Engineer: The target is a bacterial rhodanese-like domain-containing protein: MRTLAAVAMLTVVVSSAGARADAVKNAEPQSIQPAELAKFLRSPKNKKPLLIQVGFRVLYEQAHIPGSEYIGPASEDEALGRLRARVKALPRSTFIVLYCGCCPWSKCPNVKPAYAALRALGFKNVKVLRLADNFGADWVDKGYPVAKGR

The starting design is a 93-residue minibinder: QKKLFKKIFKLVKKGGFSSLEDIEEILKAMKKGKLSPEQLVNIIERALSKNPGAKELIKELKKMNKKQMKELYKFFKKELKKEIEKRKELLKQ

In silico complex, binder last:
């Protein structure tokens, strides 16, 4: 029994490490409402977040939040690699906002992998833009500031 | 209905689906099941929204039921494959 308990404790430690990693992957992303972000961006007192679009370039080109950067579809390893490289040297306190724009934020295959990657790198202030339908309906059609182009 | 789909595709190529890299991105997501018919229709609608001549097409897109969205999705998947092949062939010349 004591030797089985020692083996069980070793497997529990391994399982606990694996469970923490899985829990981080499965945790709901912190989010920000479009109206909240637009208000935040309007205030000259606020330091601007790093705004990153992790969806399709056709959507970014059509309309994006001014000053946001295009990284690409973060469900793909290539785009995740670009994201990690972009933030590698940044302070882990950096405020980062992610959005994809095609679809409801909860249905986007891109925002959760991007969010998880940044959390795993130690970024503590990461939020997903909470698009109820898509970027067009929830940002552009609301009259919030937009830029266009590559 | 096929005439409508062709007209939508023609205008989207001019507006939002102009670069080879961008349409390859979309097709890759379609092949991997990471883009639904509804999501594609939203992308198409936003691509057309800049074109005042597309106002009636946008109205037709908004009227589509789920079956019509799936049909448009299958049409676009086929046409994007053709368009990518065409553009790659032209780049060889």
């Amino acid at each position: 029994m004591r030797t089985l308990a020692a083996v069980a404790m070793l497997t529990v430690v391994v399982s606990s490490a694996g469970a923490r990693a899985d829990a981080v992957k499965n945790a709901e992303p912190q989010s920000i409402q479009p109206a909240e972000l637009a208000k935040f961006l309007r205030s000259p007192k606020n330091k601007k977040p790093l705004l990153i679009q992790v969806g399709f370039r056709v959507l970014y080109e059509q309309a994006h939040i001014p000053g946001s950067e295009y990284i690409g579809p973060a469900s793909e390893d290539e785009a995740l690699g670009r994201l990690r490289a972009r933030v590698k040297a940044l302070p882990r306190s950096t405020f980062i906002v992610l959005y994809c724009g095609c679809c409801p934020w909860s249905k986007c295959p891109n925002v959760k992998p991007a969010y998880a990657a940044l959390r795993a790198l130690g970024f503590k202030n990461v939020k997903v833009l909470r698009l109820a339908d898509n970027f067009g309906a929830d940002w552009v059609d609301k009259g919030y500031p937009v830029a266009k182009g590559r | 209905q096929k005439k409508l789909f062709k007209k939508i595709f023609k205008l989207v190529k001019k507006g939002g689906f102009s670069s080879l890299e961008d349409i390859e991105e979309i097709l890759k997501a379609m092949k991997k099941g990471k883009l639904s018919p509804e999501q594609l229709v939203n992308i198409i609608e936003r691509a057309l929204s800049k074109n005042p001549g597309a106002k009636e097409l946008i109205k037709e897109l908004k009227k589509m039921n789920k079956k019509q969205m799936k049909e448009l999705y299958k049409f676009f998947k086929k046409e994007l494959k053709k368009e990518i092949e065409k553009r790659k062939e032209l780049l060889k010349q």

What does the site look like?

Analyst: Target F56 lies against binder E25, I26, A29, L35 and I43, with target V58, P73, C102 and C103 offering more nonpolar surface. The target's charged E76, D141 and R150 pair with binder side chains. All structures and binding effects here come from computation, not measurement.

Engineer: Call the running best the template. What does L35G/Q39R do?

Analyst: Computed binding goes down sharply. Loop residue L35 rests against target F56, and Q39, in helix 3, against target C103. Glycine removes a hydrophobic side chain and arginine adds bulk and charge, but the mutant has no reliably predicted placement, so neither can be singled out.

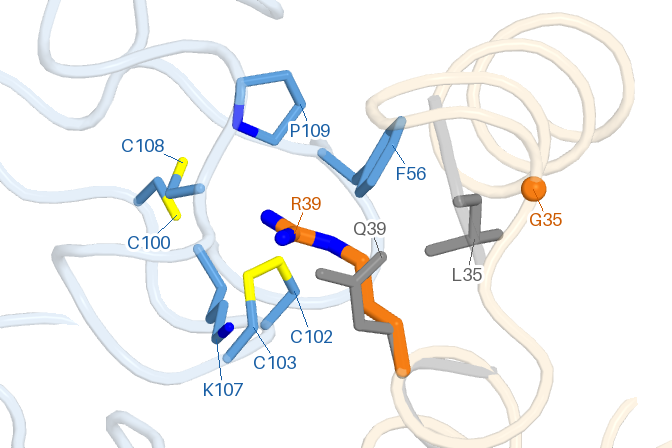
L35G/Q39R laid onto the template's pose near target F56 and C103, with old side chains gray, new ones orange and target residues blue. Only one of the repeated predictions is pictured each time, with dashes for its possible hydrogen bonds; only those that persist from model to model count as bonds in the text.

Engineer: And E25K/R46N?

Analyst: It is expected to reduce affinity greatly. E25, in helix 2, hydrogen-bonds to target Y70 and the backbone of target R57, while R46, in helix 3, forms a salt bridge with target D141. Lysine cannot accept hydrogen bonds and asparagine has no charge, though the pose is too uncertain to show new contacts.

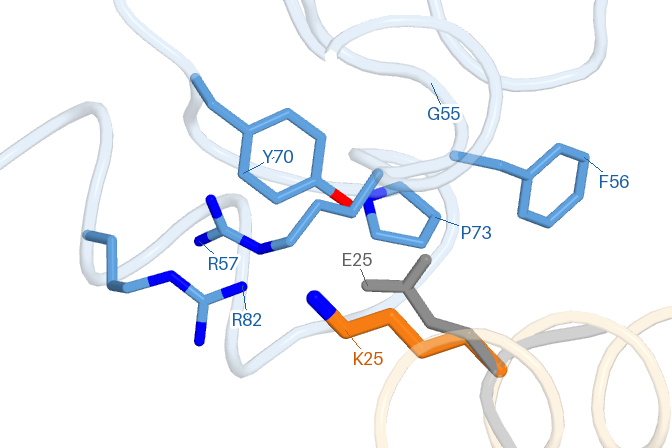
E25K laid onto the template's pose near target F56, R57 and Y70.

Engineer: What about A47I, in helix 3?

Analyst: It comes out far ahead in the prediction and becomes the template. Alanine only grazes target Q62, whereas isoleucine reaches target V58, probably filling a gap with hydrophobic surface. Binder G15, S18 and N42 also gain hydrogen bonds to target Q62, E61 and C102, respectively, although binder E21 loses its salt bridge to target R150.

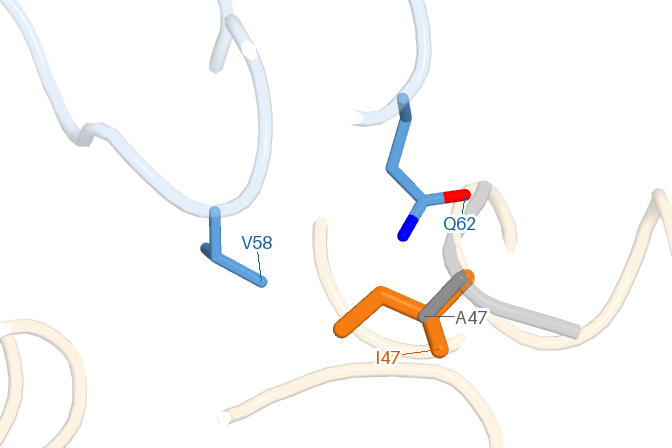
A47I beside target V58 and Q62.

Engineer: How does E25N/N42M compare?

Analyst: Predicted binding is much reduced. N25 lies against target F56 and P73 without either of glutamate's hydrogen bonds. In helix 3, M42 trades a hydrogen bond to the target C102 backbone for contact with target P104. Both swaps give up polar links, so either could contribute.

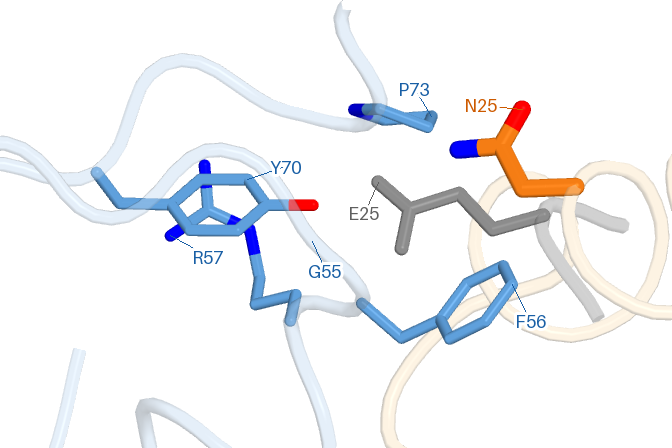
E25N among target F56, R57, Y70 and P73.

Engineer: What happens with K34E/R46W?

Analyst: It falls far behind in the prediction. Loop residue K34 touches target S75 and P109 and hydrogen-bonds to that serine's backbone. Glutamate still bonds to the serine but brings negative charge near target E76. W46 adds contact with target V140 while forfeiting the salt bridge to target D141. Both charge changes may be unwelcome near these acidic residues.

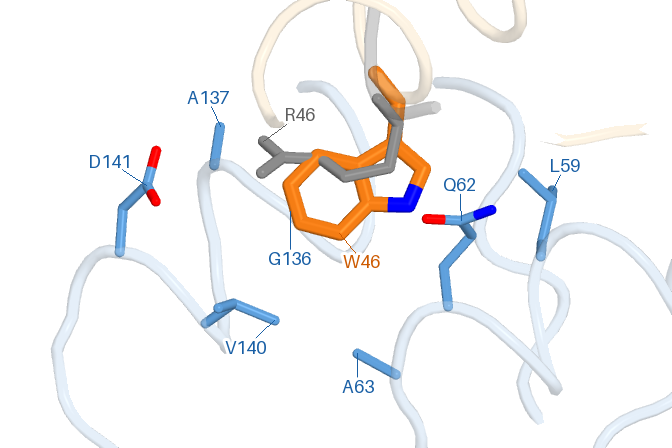
R46W near target L59, G136, V140 and D141.

Engineer: And E25N by itself?

Analyst: Computed binding drops steeply, so this swap needs no partner to do damage. The hydrogen bonds to target R57 and Y70 disappear, as do binder R46's salt bridge and binder K50's hydrogen bond to target Q62. Glutamate's reach and carboxylate seem to anchor the wider interface.

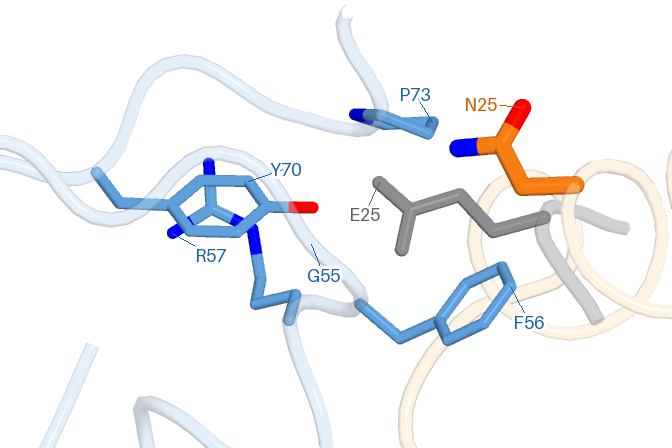
E25N near target R57, Y70 and P73.

Engineer: What does K34W/R46T give?

Analyst: A large reduction in predicted binding. W34 rests against target S75 and E76 without lysine's hydrogen bond. The short T46 keeps contact with target L59 but cannot form the salt bridge to target D141. Binder K32 also loses its pairing with target E76, leaving several possible causes.

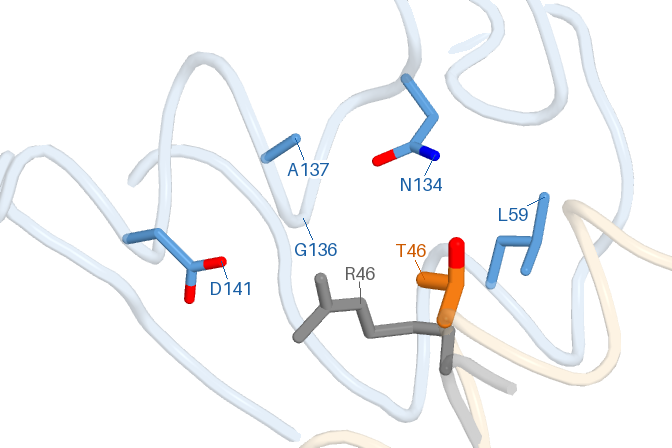
R46T near target L59, G136 and D141.

Engineer: How about G16A/I47H?

Analyst: That is expected to reduce affinity considerably. Loop position 16 only skims target V58 and Q62 with either residue. The more polar H47 loses isoleucine's contact with target V58, and the hydrogen bonds from binder G15 and S18 go too. This fits a hydrophobic preference at 47, though replacing glycine could also strain the loop.

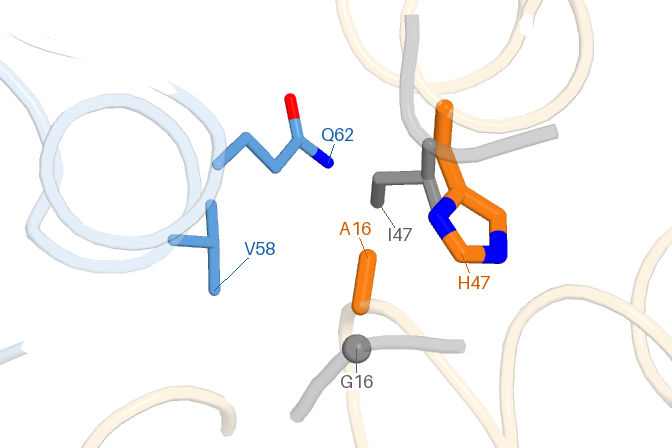
G16A/I47H beside target V58 and Q62.

Engineer: And D22E/E25N, both in helix 2?

Analyst: The mutant comes out well behind in the prediction. The longer E22 keeps contact with target R57, adds target V58 and avoids aspartate's close approach to the negative target E61. But N25 again lacks both hydrogen bonds, and whatever D22E offers does not make up for that swap.

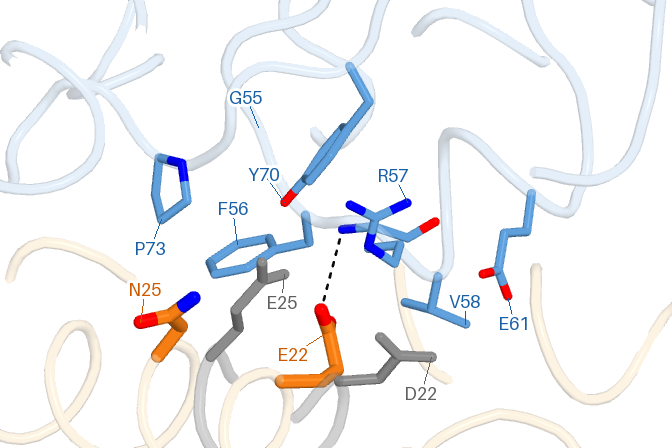
D22E/E25N near target R57, V58, E61 and Y70.

Engineer: What does K34Y do alone?

Analyst: Computed binding goes down a long way. Tyrosine still touches target S75 and P109 but loses the hydrogen bond to the serine's backbone. A flexible, positive side chain may suit this spot near target E76 better than a ring, which could also help explain K34W/R46T.

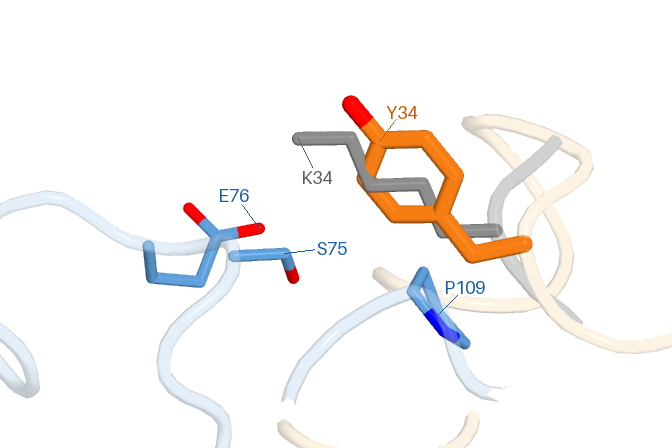
K34Y beside target S75, E76 and P109.

Engineer: What about K28R/K50Y?

Analyst: Predicted binding is improved, and this becomes the template. In helix 2, R28 turns a simple contact with target E76 into a salt bridge, while binder K32 loses its own. In helix 3, Y50 gives up lysine's hydrogen bond to target Q62 but stays against it, offering a broad ring. Either swap could supply the gain.

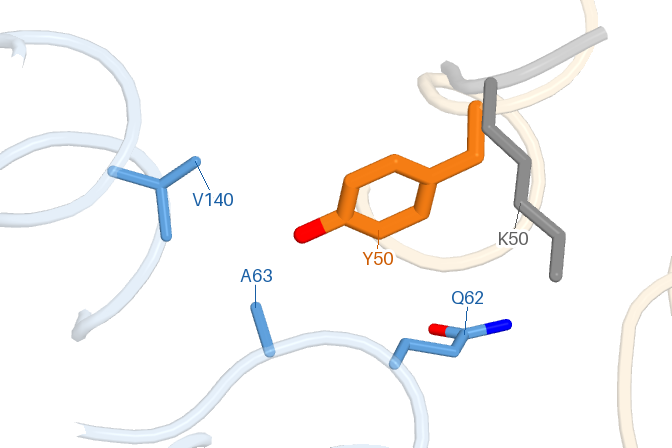
K50Y near target Q62, A63 and V140.

Engineer: And R28V/R46T?

Analyst: Predicted binding is essentially unchanged, so the template stays. V28 makes no lasting target contact, but binder K32 resumes the salt bridge to target E76. T46 loses target D141, yet touches target L59, C102 and N134 and hydrogen-bonds to the cysteine's backbone. These replacements may compensate, so neither arginine looks indispensable.

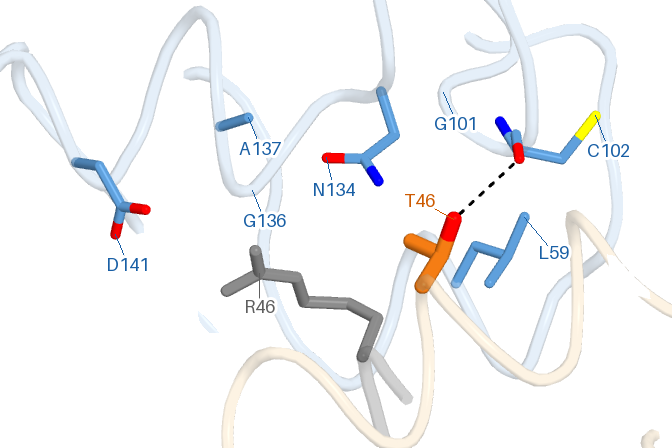
R46T near target L59, C102, N134 and D141.

Engineer: How does E25D/A29M fare?

Analyst: It is expected to reduce affinity substantially. Aspartate keeps the charge but loses the hydrogen bonds to target R57 and Y70, presumably because it is too short. In helix 2, A29 touches only target F56, while methionine also reaches target P73, E76 and P109. That added contact brings no net benefit and might mean crowding.

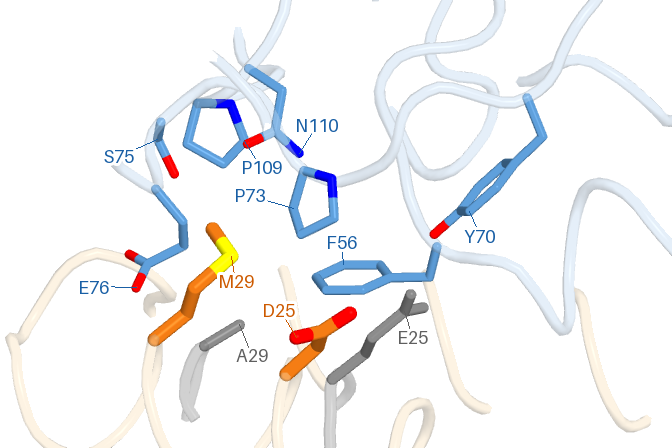
E25D/A29M among target F56, Y70, P73 and P109.

Engineer: What about F17L/S19K, in the loop before helix 2?

Analyst: It comes out ahead in the prediction and is the new template. Leucine keeps phenylalanine's contact with target V58. K19 lies along target R150 in place of serine's hydrogen bond, and binder E21 regains its salt bridge to that arginine, while binder S18 loses its bonds to target E61 and R150. These mixed changes don't clearly explain the gain.

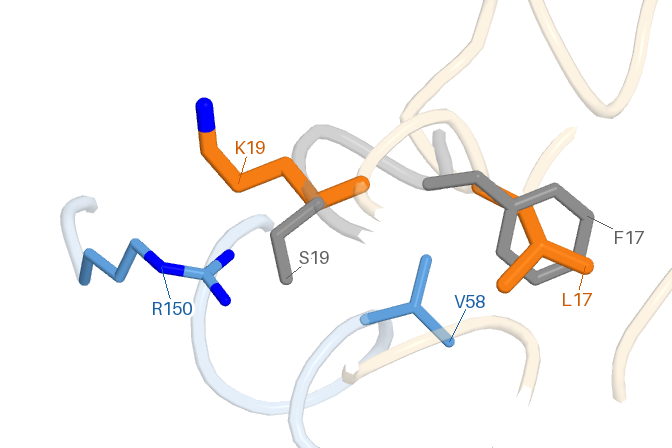
F17L/S19K beside target V58 and R150.

Engineer: And A29M/M64F?

Analyst: Computed binding goes down markedly. M29 spreads from target F56 onto target P73 and E76, and binder K34 loses touch with target P109. Loop position 64 stays off the interface with either residue. Crowding at 29 would fit both A29M mutants, but M64F might disturb the binder's fold.

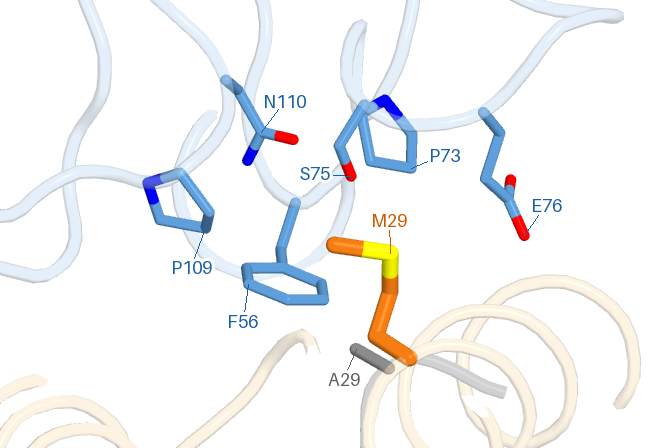
A29M near target F56, P73, E76 and P109.

Engineer: Which design is best overall?

Analyst: The one carrying F17L/S19K/K28R/A47I/K50Y, far ahead of the start in the prediction and with a confidently modelled interface: QKKLFKKIFKLVKKGGLSKLEDIEEILRAMKKGKLSPEQLVNIIERILSYNPGAKELIKELKKMNKKQMKELYKFFKKELKKEIEKRKELLKQ

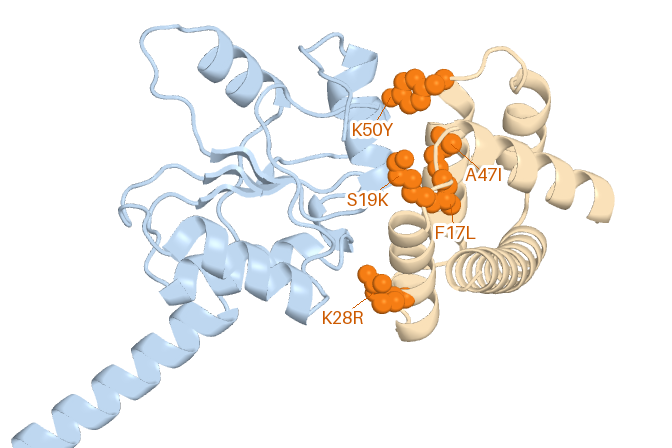
The final complex, with the target pale blue, the binder pale orange and the changed side chains as orange spheres.

Engineer: So what does this target want from a binder?

Analyst: The predictions favor glutamate at binder 25, reaching target Y70 and the R57 backbone, isoleucine at 47 against target V58, and lysine at 34 near target S75 and P109. Single swaps support all three. Around target F56, they favor keeping the binder's hydrophobic I26, L35 and I43, and probably a small residue at 29, though none is tested alone.

Binder R28 with Y50, and L17 with K19, are favored as pairs. Target E76 can pair with a positive residue at binder 28 or 32, and target R150 with the binder's acidic E21 and D22. Binder 46 can apparently use arginine toward target D141 or threonine toward target C102. The predictions argue against shortening, neutralizing or reversing the charge of binder 25, against aromatic or acidic residues at 34 and, more tentatively, against bulk at 29 or histidine at 47.